The target was the glycolipid transfer protein domain-containing protein from Panagrolaimidae.

Target sequence: MSADSFQIESVIKHFEECLHEENDIDLMTYVRAYEELSRLFNILGIIFSFVESDVKEKREILKQLYQQDSQSYKSVNSMVEYEIVPGQKPKQIGCRTLLRLHRALEFLILFVEDVHRSKPEDNISELFRDAYEKSLSQHHGWLIRKTVQLASHAVPSRDFLIKVIFAHGEEPTPEQLESVACKFVKVVQDVYDRVQLIYADNKLLNLP

Starting nanobody, numbered sequentially along the chain like the target: EVQLVESGGGLVQAGGSLRLSCVASGISIRNSQMAWYRQPPGNERDWVATILAIFTMYADSVKGRFTVSRDNAKNTLYLQMNSLEPEDTATYYCWDVWRDIWGQGTLVTVSS

Structure prediction before any mutation:
Amino acid sequence: MSADSFQIESVIKHFEECLHEENDIDLMTYVRAYEELSRLFNILGIIFSFVESDVKEKREILKQLYQQDSQSYKSVNSMVEYEIVPGQKPKQIGCRTLLRLHRALEFLILFVEDVHRSKPEDNISELFRDAYEKSLSQHHGWLIRKTVQLASHAVPSRDFLIKVIFAHGEEPTPEQLESVACKFVKVVQDVYDRVQLIYADNKLLNLP
Amino acid sequence: EVQLVESGGGLVQAGGSLRLSCVASGISIRNSQMAWYRQPPGNERDWVATILAIFTMYADSVKGRFTVSRDNAKNTLYLQMNSLEPEDTATYYCWDVWRDIWGQGTLVTVSS
């Protein structure tokens, strides 16, 4: 097992960096933020390994596209321009790949906020299902939705989640928890909103 | 190239058993949600079973008779079908649910 722990500060840092250009998203720093999120998925247990496997595959697709054509895949805007050019029919593989990661961020924002605001008596499985129903479920077929419902019963305890997500496995103070969680939600929401706007403006939100 | 290839189908008498295999290449199925579907002649594909990590789920019509399992070392998904009935006659497909990749199918015919 790797010695690395989940570093929420690294996620925040890389998402802040991807917002550097106004009205755009730097694609590779977005991918770096997701690389750190992968450590979280690995820590959450074997039932979430399919999430990590799927996210890893998508990160690798975006990295390969960037490596083959760094100018076209430098940012979300440049990728969109390249892939939707009239008269050519690219498979829009970059746009479709990012859309899946984009949809996952909405779930992540909701779930992390719910965990942050939770009380010791709250049922984490219900919070997980609620966040899923408010976000990702609309993009999934019935079998995936049924499977997520089953997997929600294997979500780790509240105490474990609080420590792992926000405090490197240690008990956070209320001040540490509030500060980190609010900063995380704010930056991820900003990233989400920017991609959402770019995709909406280019009619890309419903790509298969 | 990613492929799923089913095998193990054939003709069997009612009450008999068959074991279907689905070999994956180009991907690892270790952490994937995998499913079996079947398409009876002249009908749409029906869900049969799914496996995710340690969790399995089955259609009501096959519960207690069919077992889905996975051998990660062989990158192979299995469907053990026992107490077969003529209604189980179908082409059986394996499906990587999250990647949306289907095999080509293997025909199972159950004679009365």

All structures and outcomes here came from computational prediction, not from measurements of binding.

## Step 1: Positions 35 and 97

Swapping the binder's alanine 35 to threonine and valine 97 to isoleucine made the design rank worse. Ala35 had grazed the target's Leu143, while Val97 had packed against Leu143 and Ile144. The variant had no reliable pose. Both replacements were bulkier, so crowding was plausible, but neither could be blamed individually.

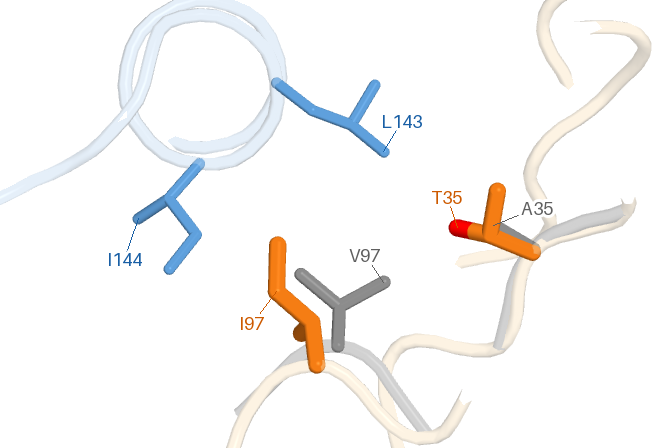
Valine 97 to isoleucine and alanine 35 to threonine, overlaid on the earlier pose, with old side chains gray, new ones orange and target Leu143 and Ile144 blue. Here and below, any dashes link polar atoms that lie close in one sampled model; the discussion ignores those that don't recur across predictions.

## Step 2: Position 29

The calculation favored isoleucine 29 to leucine, in CDR1, and this became the baseline. Neither side chain touched the target consistently. Elsewhere, the binder's Phe55 gained contact with target Ala151, while its Val97 lost contact with Leu143. Any benefit was probably indirect, perhaps through loop shape.

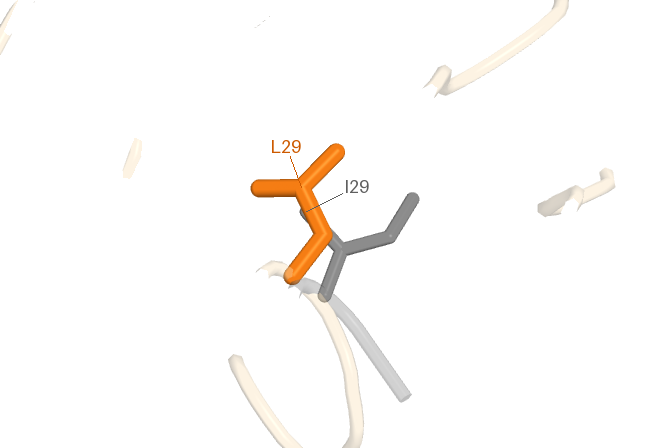
Isoleucine 29 to leucine, with no target residue close enough to draw.

## Step 3: Positions 55 and 57

Changing phenylalanine 55 to histidine and methionine 57 to leucine, both in CDR2, ranked far lower. Phe55 had rested on the target's Ile47, Leu150 and Ala151, and Met57 on Lys146, Thr147 and Leu150. No dependable pose emerged. Histidine's polarity may have suited this greasy patch poorly, or branched leucine may have lacked methionine's flexible reach.

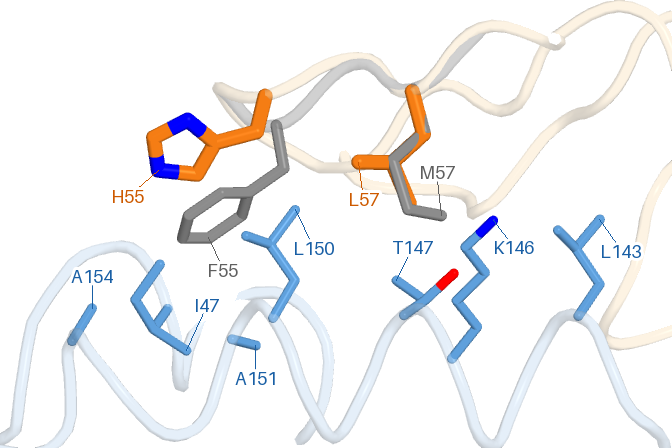
Phenylalanine 55 to histidine and methionine 57 to leucine, overlaid on the earlier pose near target Ile47, Lys146, Thr147, Leu150 and Ala151.

## Step 4: Position 33

Glutamine 33 to isoleucine was predicted to stabilize the complex and was carried forward. Glutamine had hydrogen-bonded to the target's Thr147. Isoleucine gave up that bond but packed against both Thr147 and Phe50, suggesting that nonpolar contact mattered more here. The binder's Val97 also regained target Leu143, and its Trp98 now touched and hydrogen-bonded to Asp54.

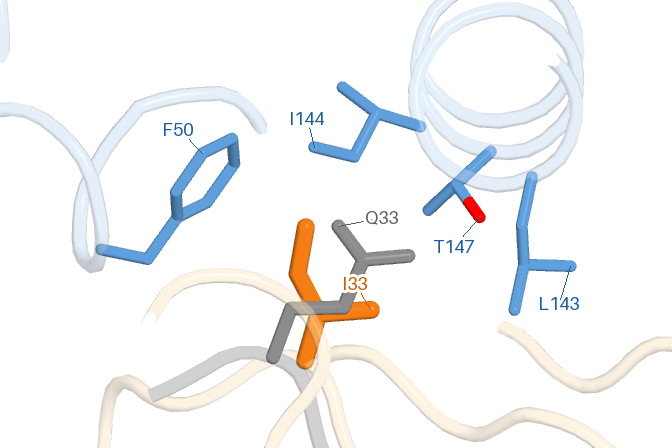
Glutamine 33 to isoleucine, with target Phe50, Leu143, Ile144 and Thr147.

## Step 5: Positions 32 and 55

With serine 32 to glutamate and phenylalanine 55 to valine, the design was expected to be a far weaker binder. Ser32 had only brushed the target's Phe50, and Phe55 had lain against Leu150 and Ala154. The variant could not be placed confidently. A charge beside an aromatic ring, the loss of bulk at 55, or both could have been responsible.

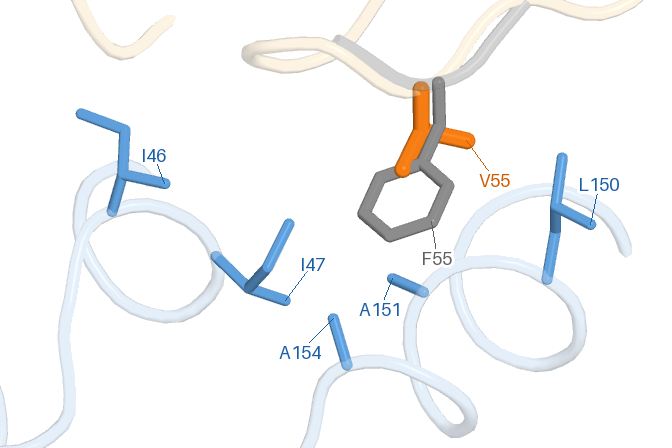
Phenylalanine 55 to valine, near target Ile47, Leu150, Ala151 and Ala154.

## Step 6: Position 55

Phenylalanine 55 to leucine ranked higher and joined the baseline. Where the ring had contacted the target's Leu150 and Ala154, leucine reached Ile47, Leu150 and Ala151. The binder's Ala53 also settled against Ile47. A branched aliphatic side chain apparently fitted between these helical residues better than a flat ring.

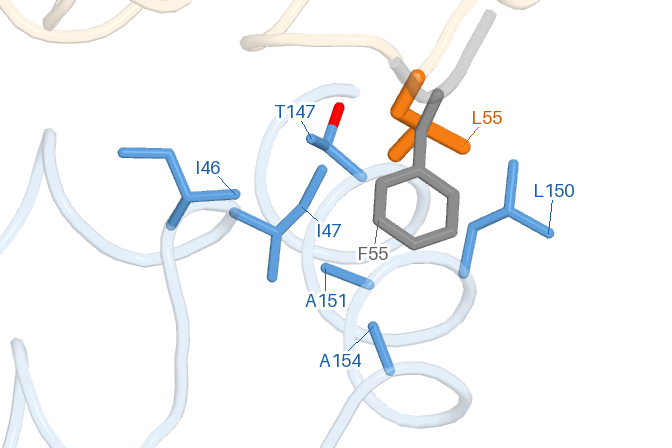
Phenylalanine 55 to leucine, near target Ile47, Leu150, Ala151 and Ala154.

## Step 7: Position 30

Arginine 30 to glutamate left the ranking essentially unchanged and was not retained. Arginine had scarcely reached the target's Ser49, and glutamate made no lasting contact. The binder's Ala53 also slipped off target Ile47. Tolerance of a charge reversal suggested that this position lay outside the core interface.

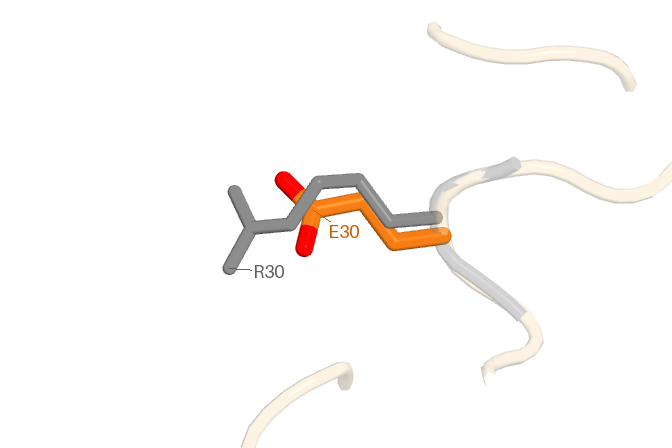
Arginine 30 to glutamate, with no target residue within drawing range.

## Step 8: Positions 54 and 99

Together, isoleucine 54 to leucine and arginine 99 to serine were strongly disfavored by the calculation. Ile54 had lightly touched the target's Ile47, whereas Arg99, in CDR3, had formed a salt bridge with Glu57. The variant's pose was uncertain. Short, neutral serine could not replace that charge pairing, which was the likelier cause, although neither swap was tested alone.

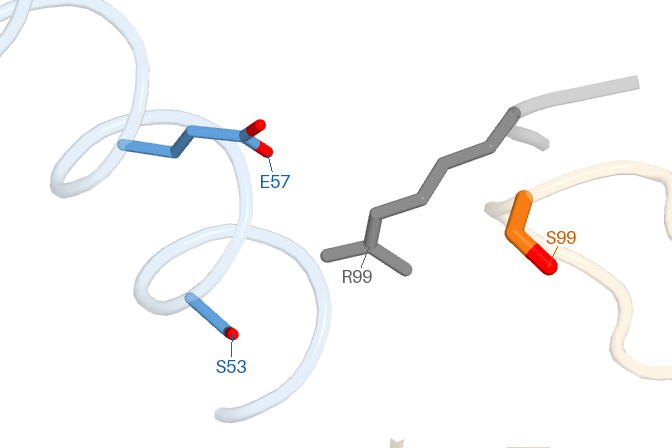
Arginine 99 to serine, near target Ser53 and Glu57.

## Step 9: Position 97

The design ranked lower with valine 97 to leucine. Leucine still packed against the target's Leu143 and Ile144, but the binder's Ile33 lost contact with Thr147. The larger side chain may have disturbed neighboring packing. As in step 1, enlarging this residue accompanied a worse result, consistent with limited room.

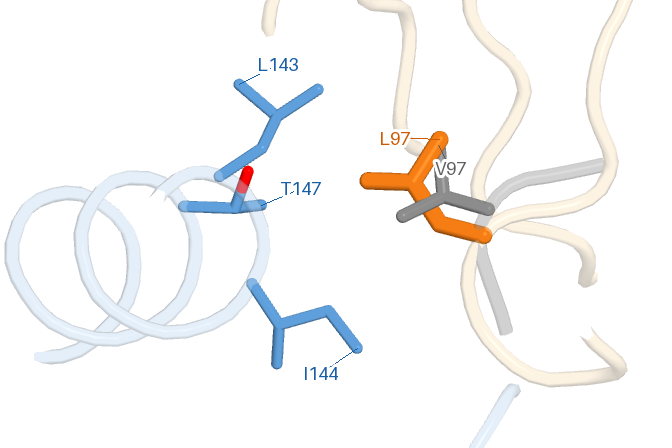
Valine 97 to leucine, with target Leu143, Ile144 and Thr147.

## Step 10: Position 98

Tryptophan 98 to phenylalanine was predicted to destabilize the complex greatly. Tryptophan had packed against the target's Phe50, Asp54, His140 and Ile144 while hydrogen-bonding to Asp54. Phenylalanine lost both the His140 contact and the bond. The site appeared to need the indole's breadth and its NH donor, neither of which a phenyl ring offered.

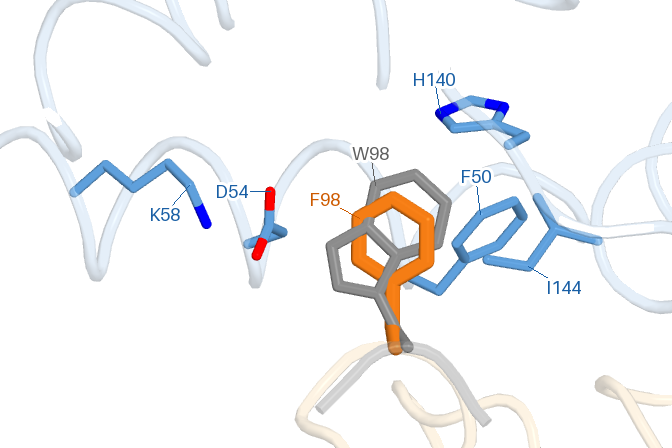
Tryptophan 98 to phenylalanine, among target Phe50, Asp54, Lys58, His140 and Ile144.

## Step 11: Positions 55 and 98

Pairing leucine 55 to glutamine with tryptophan 98 to tyrosine ranked far worse. No trustworthy pose was found. Glutamine introduced a polar amide where leucine had met the target's Ile47, Leu150 and Ala151. Tyrosine could donate a hydrogen bond, but perhaps not from the position tryptophan had used to reach target Asp54. Either swap could have done the damage.

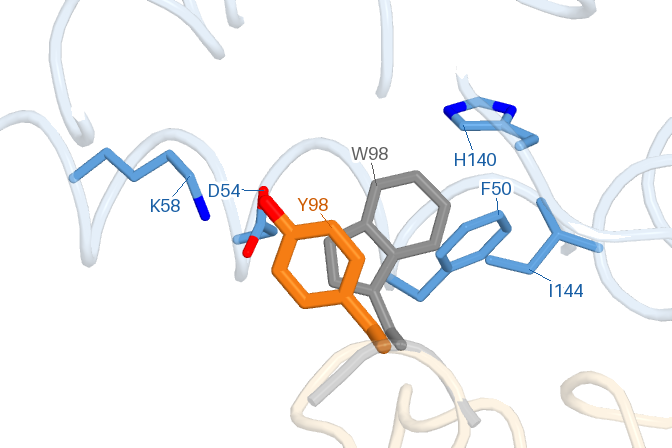
Tryptophan 98 to tyrosine, overlaid on the earlier pose near target Phe50, Asp54, His140 and Ile144.

## Step 12: Position 33

A far weaker binder was expected from isoleucine 33 to serine. Isoleucine had spanned the target's Phe50 and Thr147, and with serine the model found no convincing pose. Since polar glutamine had been workable here, the loss of size probably mattered along with the loss of hydrophobicity.

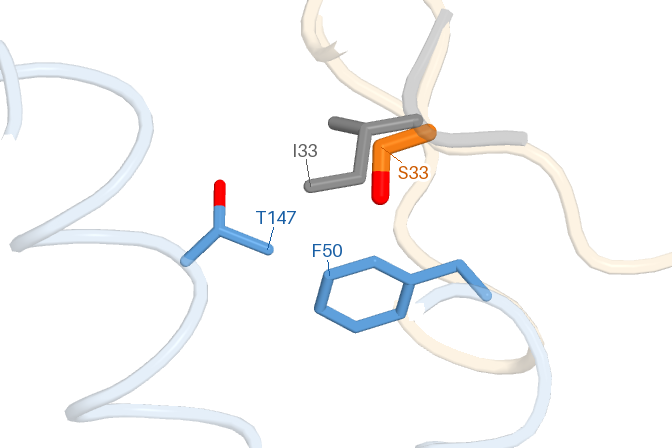
Isoleucine 33 to serine, overlaid on the earlier pose beside target Phe50 and Thr147.

## Step 13: Positions 31 and 50

The calculation heavily disfavored asparagine 31 to glycine combined with threonine 50 to isoleucine. Asn31 had hydrogen-bonded to the target's Ser49 and packed against Ser53, while the binder's Thr50 had skimmed Leu143 and Thr147. The variant lacked a reliable pose. Glycine removed a contacting side chain and may have loosened CDR1, while isoleucine may have crowded the interface.

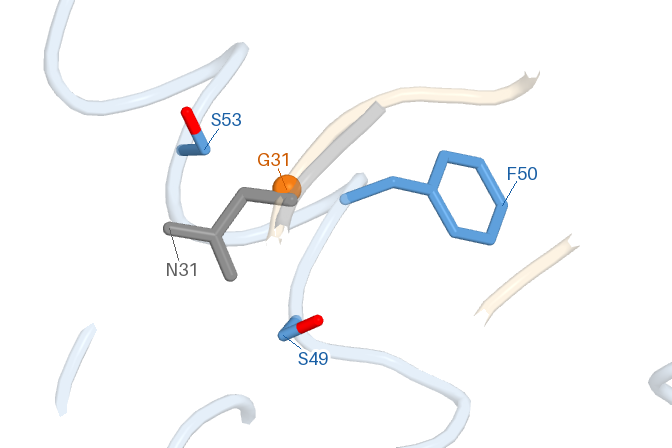
Asparagine 31 to glycine, near target Ser49, Phe50 and Ser53.

## Step 14: Position 55

Leucine 55 to valine ranked far below the baseline. Valine kept contact with the target's Leu150 but lost Ile47 and Ala151, and the binder's Ala53 also left Ile47. Hydrophobicity alone seemed insufficient, because valine was apparently too short to bridge the patch. This may also have contributed to the result in step 5.

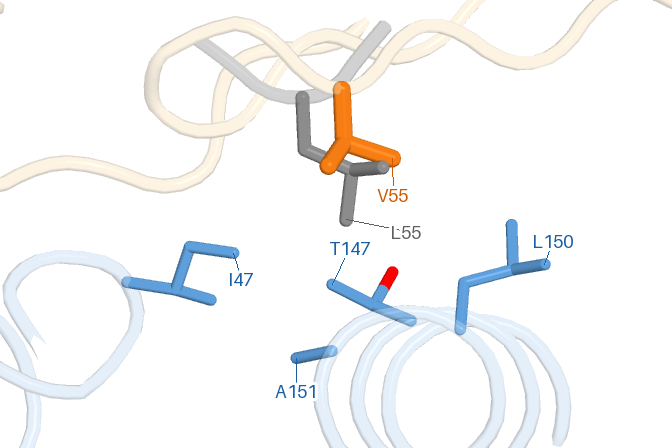
Leucine 55 to valine, with target Ile47, Thr147, Leu150 and Ala151.

## Step 15: Positions 31 and 95

Asparagine 31 to leucine with tryptophan 95 to phenylalanine was expected to give a stronger binder, and both swaps were kept. Leu31 traded the hydrogen bond to the target's Ser49 for packing against Ser49 and Ser53. Phe95 no longer held target Leu143 as tryptophan had, but the binder's framework residue Tyr37 took up that contact. The smaller ring may have made room for this, though the gain could not be assigned to either swap.

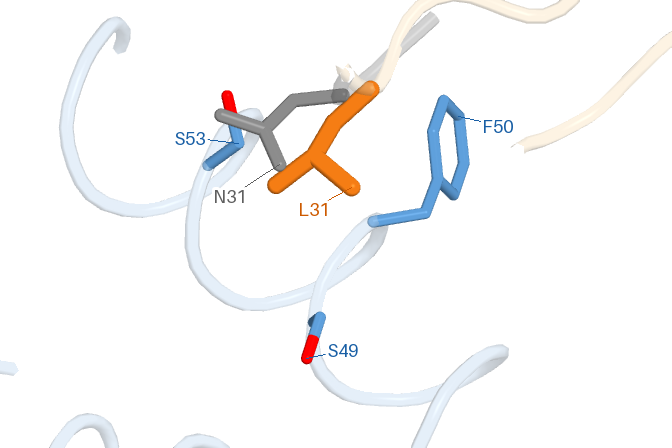
Asparagine 31 to leucine, beside target Ser49, Phe50 and Ser53.

## Step 16: Positions 30 and 56

Arginine 30 to glutamate with threonine 56 to valine ranked better and became the baseline. Position 30 made no steady target contact before or after, and position 56 only grazed the target's Leu150 in both forms. Glutamate alone had been neutral in step 7, which hinted at a role for valine, but on a different baseline. The contacts did not explain the gain.

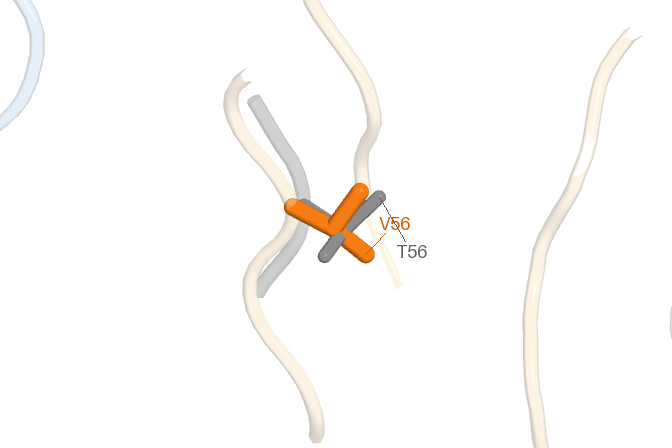
Threonine 56 to valine, with no target residue near enough to show.

## What the predictions favored

The best design overall came from step 16. It carried Leu29, Glu30, Leu31, Ile33, Leu55, Val56 and Phe95, ranked far higher than the start, and had a confidently predicted interface.

Final sequence: EVQLVESGGGLVQAGGSLRLSCVASGISLELSIMAWYRQPPGNERDWVATILAILVMYADSVKGRFTVSRDNAKNTLYLQMNSLEPEDTATYYCFDVWRDIWGQGTLVTVSS

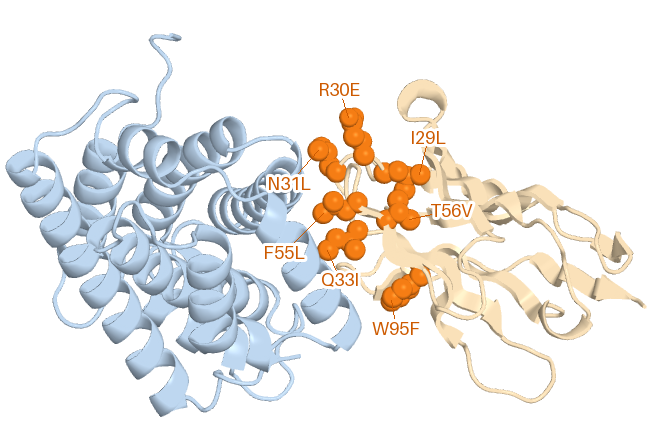
The final complex, with the target pale blue, the binder pale orange and side chains that differ from the start as orange spheres.

The predictions favored well-fitted nonpolar side chains on this largely helical surface. On the binder, that meant isoleucine at 33 against target Phe50 and Thr147, leucine at 55 across Ile47, Leu150 and Ala151, and compact valine at 97 against Leu143 and Ile144. Tryptophan at 98 combined broad packing with a hydrogen bond to target Asp54, and arginine at 99 paired with Glu57, though its importance was never isolated.

In support, the binder's Leu31 covered target Ser49 and Ser53, its Tyr37 and Trp47 met Leu143, its Leu52 met Phe50 and Thr147, and its Met57 lay along Lys146, Thr147 and Leu150.

The calculation argued against serine at 33, valine at 55, a larger residue at 97 and phenylalanine at 98. Polar residues at 55, tyrosine at 98 and loss of the charge at 99 also looked worth avoiding, although each was seen only alongside another swap.